Mutating a nanobody against a putative viral cupin

The target is a putative cupin domain-containing protein from a viral metagenome: MKFEKIHEDNRGEIYLVLDALREGRELTLFTTRNGYARGGCIHRKSGESCVVIKGEIKYWIGDNTPIIMSRGDTCYIEAGVPHYFVALTDETVVMEWGALPEEKKEKYPPSRFIVDIINKRRSGIR

The starting nanobody is: QVQLVESGGGVVQTGDSLMLSCTVSGHISINNVMGWFRQTPRKQREFVAAIDLRYGITIYGNSVKGRFTVSRDNAKNMVYLRMNSLKPEDTAVYFCAVNNDEDLSFYFVKSFAYWGQGTQVTVSS

The site combines a helical face of the target, from Pro109 to Arg121, with nearby Trp60, Asp63 and Tyr108. The nanobody's CDR1 and CDR2 lie against the helical face, while CDR3 also reaches the neighbouring residues. All structures and binding changes here are computed, not measured. Numbering is sequential along each chain, mutations are always in the nanobody, and each mutant is compared with the template, the best design so far.

1. Val33Leu, Phe106Thr and Tyr107Asp come first. Val33 rests on target Phe113, Phe106 grazes target Trp60, Pro66 and Ile114, and Tyr107 packs against target Asp63 and Tyr108, hydrogen bonding to the latter. The mutations strengthen predicted binding, and this becomes the template. Leu33 keeps its contact, and Thr106 settles on target Pro110 and Ser111, perhaps fitting where a ring could not. Asp107 is unlikely to help directly: it sits near the like charge of target Asp63, which loses its salt bridge to nanobody Lys110.

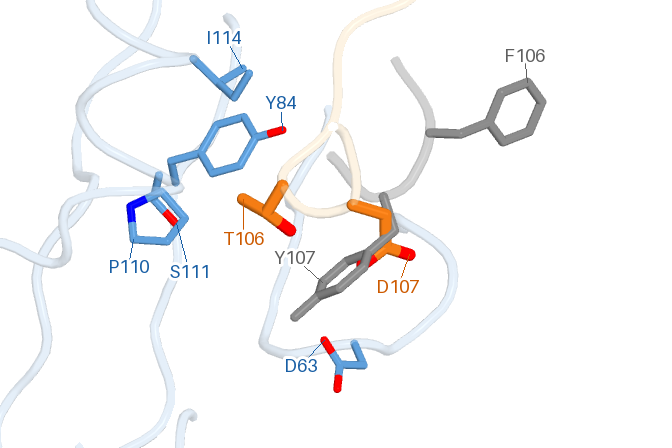
Phe106Thr and Tyr107Asp near target Asp63, Pro110 and Ser111, with the old binder overlaid on the new pose, old side chains gray, new ones orange and target residues blue. Here and below, any dashes link polar atoms that lie close in one sampled model; the text follows the consensus of the predictions, so the two can differ.

2. Asn31Trp, Asp52Leu and Tyr55Ile replace a residue whose backbone bonds to target Arg121, one touching target Ile117, and a ring against target Lys120, Arg121 and Ile125. The computed result is a large loss. No reliable pose emerges, but three hydrophobic replacements plausibly suit this basic patch poorly.

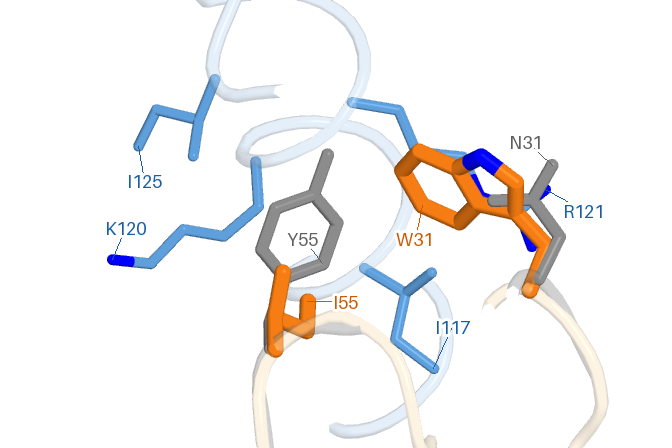
Tyr55Ile and Asn31Trp, overlaid on the template pose, with target Ile117, Lys120 and Arg121.

3. Tyr55Gln accompanies Ile59Gly, which removes a CDR2 side chain covering target Pro109, Pro110 and Phe113. Predicted affinity falls far behind the template's. The pose shifts, Gln55 only brushes target Arg121 and Arg126, and Gly59 hardly reaches Phe113. Uncovering that hydrophobic patch is a likely cost.

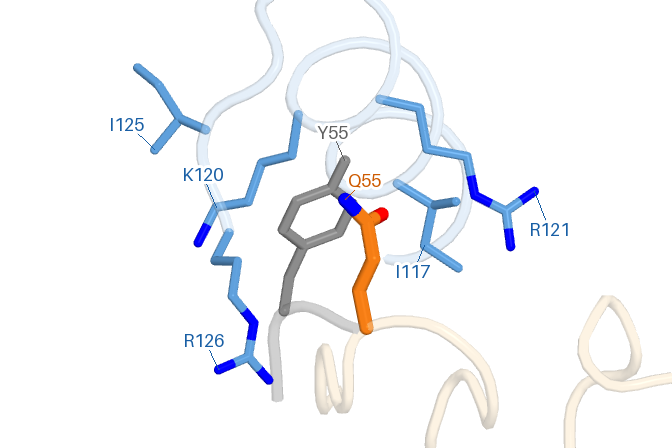
Tyr55Gln with target Lys120, Arg121, Ile125 and Arg126.

4. Tyr55Thr, Ile57Gln and Ile59Glu alter those two positions and Ile57, which lies on target Phe113, Asp116 and Ile117. Modelled binding weakens sharply, with no dependable pose. Polar groups presumably make poor substitutes for isoleucines on a largely nonpolar face.

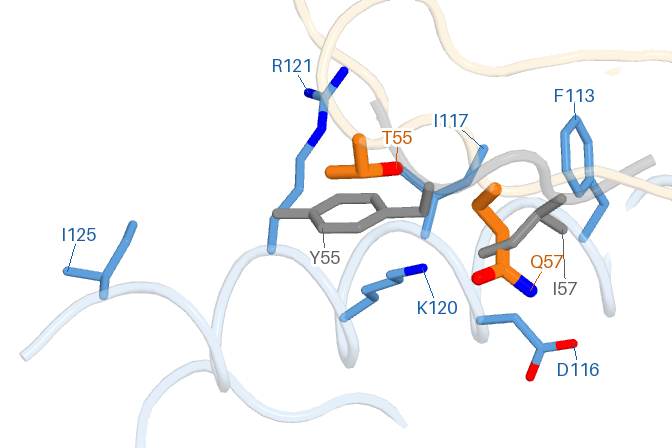
Ile57Gln and Tyr55Thr with target Phe113, Asp116, Ile117 and Lys120.

5. Tyr55Leu, Ile57Phe and Ile59Gly change the same three helix-facing residues. The prediction is a loss. Phe57 keeps the old contacts and adds target Lys120, while Leu55 moves to target Arg126 and the shifted pose pulls nanobody Thr106 off its partners. The ring may partly offset the missing side chain at 59.

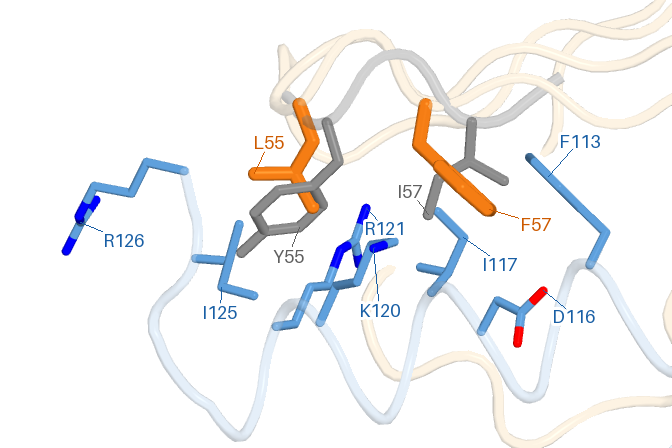
Ile57Phe and Tyr55Leu with target Phe113, Ile117, Lys120 and Arg126.

6. Asn31Asp and Ser105Asn change the residue bonded to target Arg121 and a CDR3 serine skimming target Ile114. Expected affinity comes out about even, so the template stays. Both contacts persist, which is unsurprising at 31, since a backbone hydrogen bond needs no particular side chain.

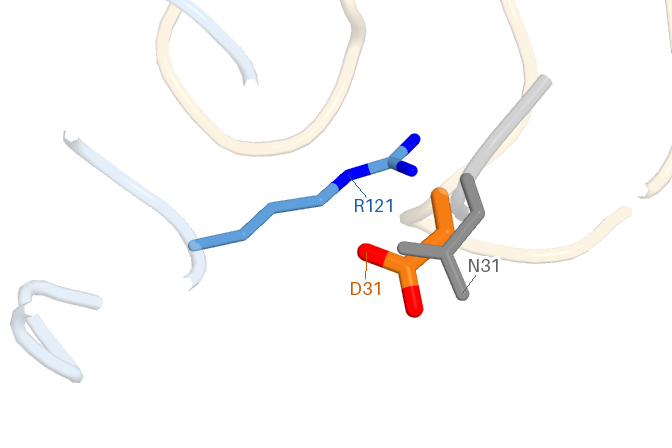
Asn31Asp with target Arg121.

7. Arg54Tyr, Glu102Tyr and Ser105Val replace an arginine with no stable contact, a glutamate whose backbone bonds to target Arg121, and that same serine. They greatly weaken predicted binding. Without a trustworthy pose the cause is unclear, though added bulk could disturb the loops.

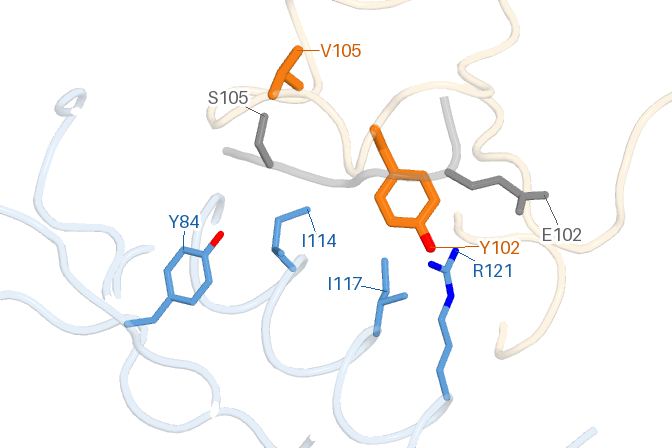
Glu102Tyr and Ser105Val, overlaid on the template pose, with target Tyr84, Ile114 and Arg121.

8. Leu33Ile, Tyr55Gly and Asn99Thr alter the leucine on target Phe113, the ring against target Lys120 and Arg121, and a residue with no lasting contact. The computed verdict is essentially no change. Ile33 adds target Ile117, Gly55 bonds to Lys120 through its backbone, and nanobody Asp52 pairs with Arg121. The tyrosine is apparently dispensable, at least in this combination.

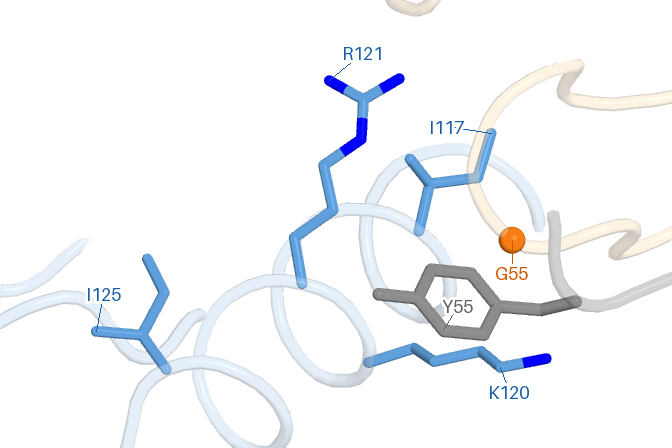
Tyr55Gly with target Lys120, Arg121 and Ile125.

9. Ala50Tyr, Tyr55Ala and Phe108Val change an alanine just reaching target Phe113, the same tyrosine, and a CDR3 ring on target Pro110 and Phe113. Modelled affinity drops far behind, and no credible pose is found. Since glycine was tolerated at 55, crowding at 50 or lost packing at 108 seems the likelier cause.

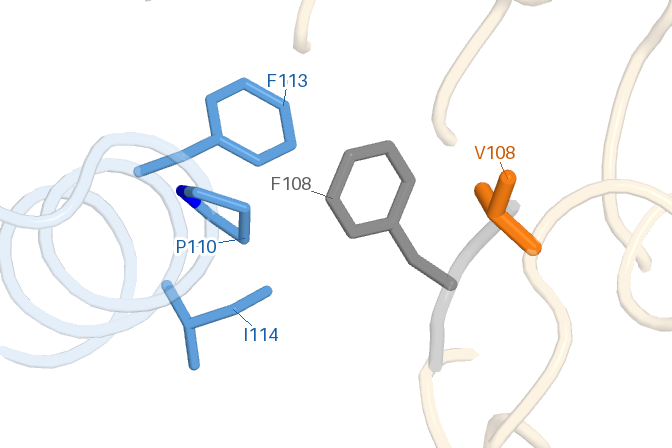
Phe108Val, overlaid on the template pose, with target Pro110, Phe113 and Ile114.

10. Asn31Asp and Tyr55Gln, both beside target Arg121, join Thr106Arg, at the residue resting on target Pro110 and Ser111. Predicted binding weakens. Arg106 lies against target Asp63 instead, and the pose shifts, taking nanobody Leu33 and Ile57 off target Phe113. The long arginine may not fit the threonine's niche, although Gln55 could share the blame.

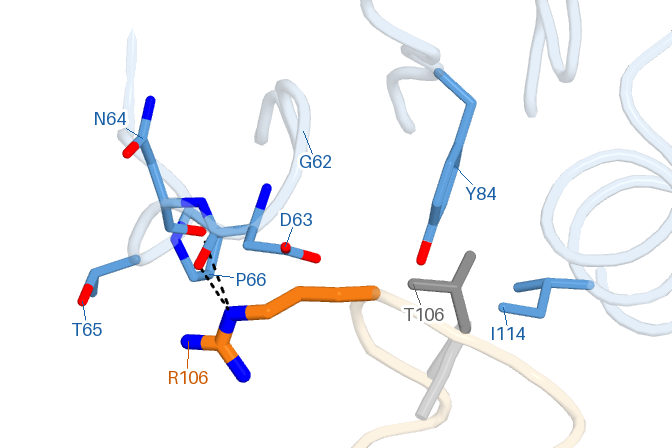
Thr106Arg with target Gly62, Asp63, Pro66 and Tyr84.

11. Leu33Gly, Arg54His and Ile59Leu change two residues packed on target Phe113 and the uninvolved arginine. The model returns a heavy loss and no convincing pose. Removing one side chain from Phe113 while reshaping another probably spoils the fit.

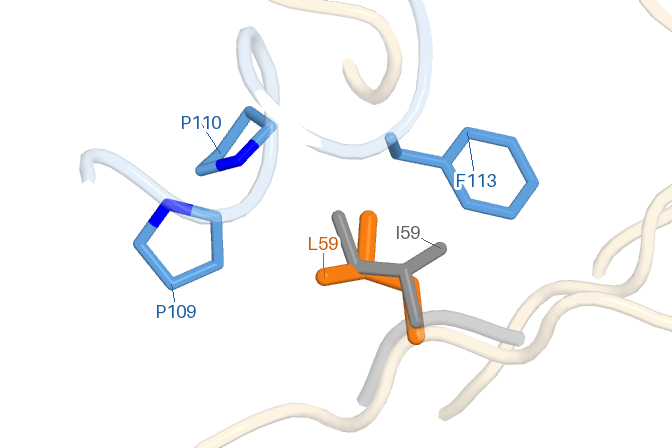
Ile59Leu with target Pro109, Pro110 and Phe113.

12. Asn31Asp, Tyr55Phe and Ser105Lys revisit two neighbours of target Arg121 and the serine near target Ile114. Computed affinity is roughly level with the template's. Asp31 gains a salt bridge to Arg121, Phe55 keeps the packing but loses tyrosine's hydrogen bond to the backbone of target Ile125, and Lys105 makes little contact. These small changes may cancel.

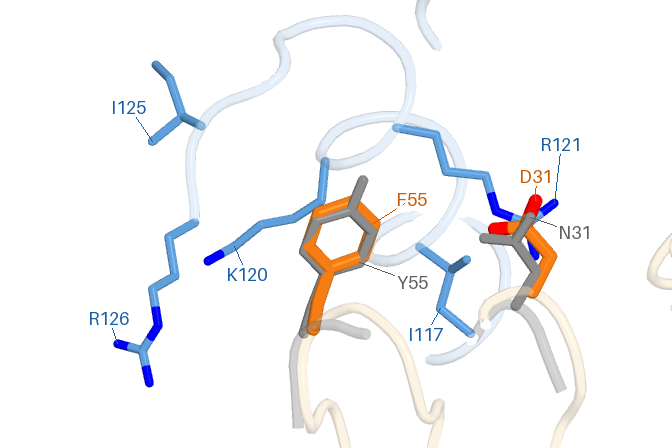
Tyr55Phe and Asn31Asp with target Lys120, Arg121 and Ile125.

13. Asp52Gly, Arg54Tyr and Tyr55Gly remodel the CDR2 tip, where Asp52 touches target Ile117 and Tyr55 touches target Lys120 and Arg121. Predicted binding is much weaker, and the pose is uncertain. Gly55 was tolerated while Asp52 paired with Arg121, so losing the acid may matter, as may Tyr54 or the flexibility of two glycines.

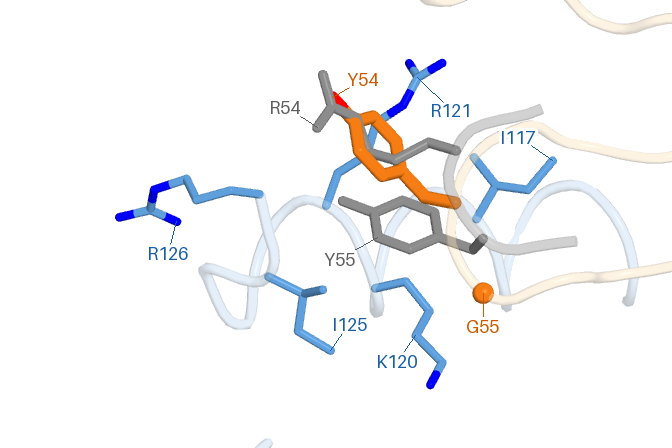
Tyr55Gly and Arg54Tyr, overlaid on the template pose, with target Ile117, Lys120 and Arg121.

14. Ile57Val and Ile59Pro replace the two isoleucines that share target Phe113. The prediction is a large loss, with no reliable pose. Valine offers less surface, and proline, lacking a backbone NH, could distort the strand.

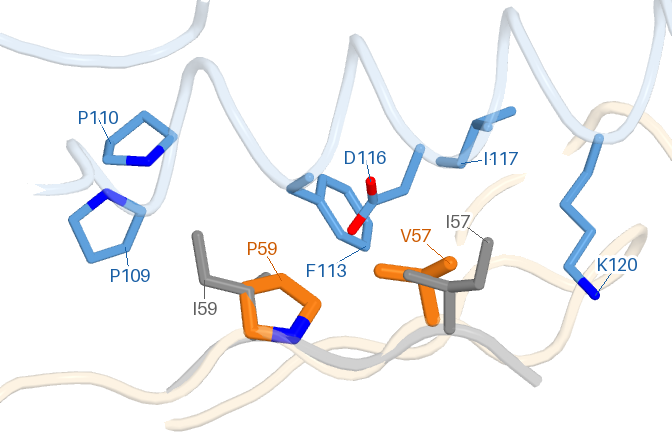
Ile57Val and Ile59Pro, overlaid on the template pose, with target Pro109, Phe113 and Ile117.

15. Arg54Gln and Ser105Gly change the arginine without a steady partner and the serine skimming target Ile114. Expected affinity comes out ahead, making this the template. The Gly105 backbone bonds to target Tyr84, nanobody Asp103 bonds to target Trp60, and Asp52 forms a salt bridge with target Arg121, which Gln54 brushes. Glycine may let CDR3 reseat, and glutamine may relieve repulsion near Arg121, but the effects cannot be separated.

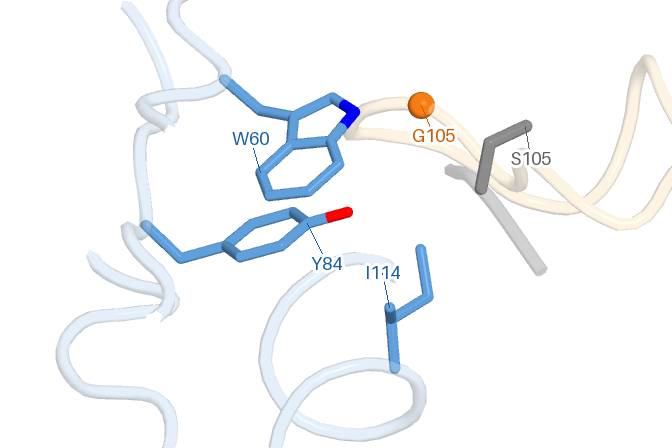
Ser105Gly with target Trp60, Tyr84 and Ile114.

16. Asp52Glu lengthens the acid contacting target Ile117 and Arg121, while Asn99Thr and Val109Leu change residues without steady contacts. Predicted binding strengthens, and all three are kept. Glu52 retains the salt bridge and now also packs along Arg121, plausibly through its extra methylene. Thr99 stays clear of the target, Leu109 grazes target Pro110, and nanobody Phe108 gains a backbone hydrogen bond to that proline. No mutation can be credited alone.

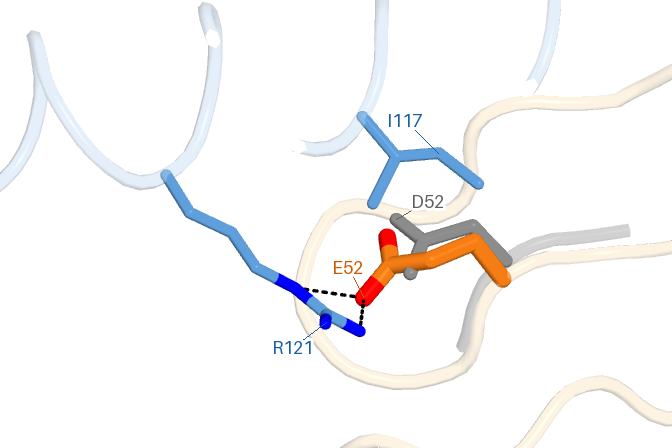
Asp52Glu with target Ile117 and Arg121.

This last mutant is the best overall, with a confidently modelled interface and far stronger predicted binding than the start. It carries Val33Leu, Asp52Glu, Arg54Gln, Asn99Thr, Ser105Gly, Phe106Thr, Tyr107Asp and Val109Leu: QVQLVESGGGVVQTGDSLMLSCTVSGHISINNLMGWFRQTPRKQREFVAAIELQYGITIYGNSVKGRFTVSRDNAKNMVYLRMNSLKPEDTAVYFCAVTNDEDLGTDFLKSFAYWGQGTQVTVSS

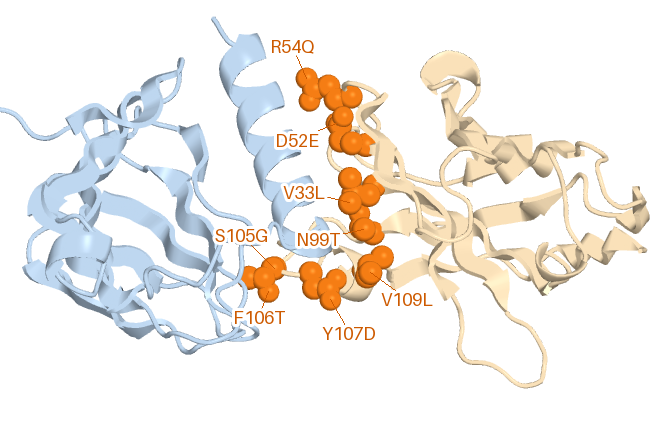
The final complex, with the target pale blue, the nanobody pale orange and side chains that differ from the start as orange spheres.

The predictions favor a hydrophobic cover over target Phe113 and its neighbours, supplied by nanobody Leu33, Ile57, Ile59 and Phe108. Around target Arg121 they favor an acid at 52, supported by hydrogen bonds from Asn31 and Gln54, while position 55 can do without its ring. In CDR3 they favor small residues: Gly105 bonds to target Tyr84, and Thr106 ends up nestled among target Trp60, Gly62, Pro82 and Tyr84, with a backbone bond to Ser111. The changes to avoid, though always tested alongside others, are replacing Ile59, stripping side chains from the hydrophobic cover or making them polar, removing the acid at 52, and putting aromatic rings at 54 or arginine at 106.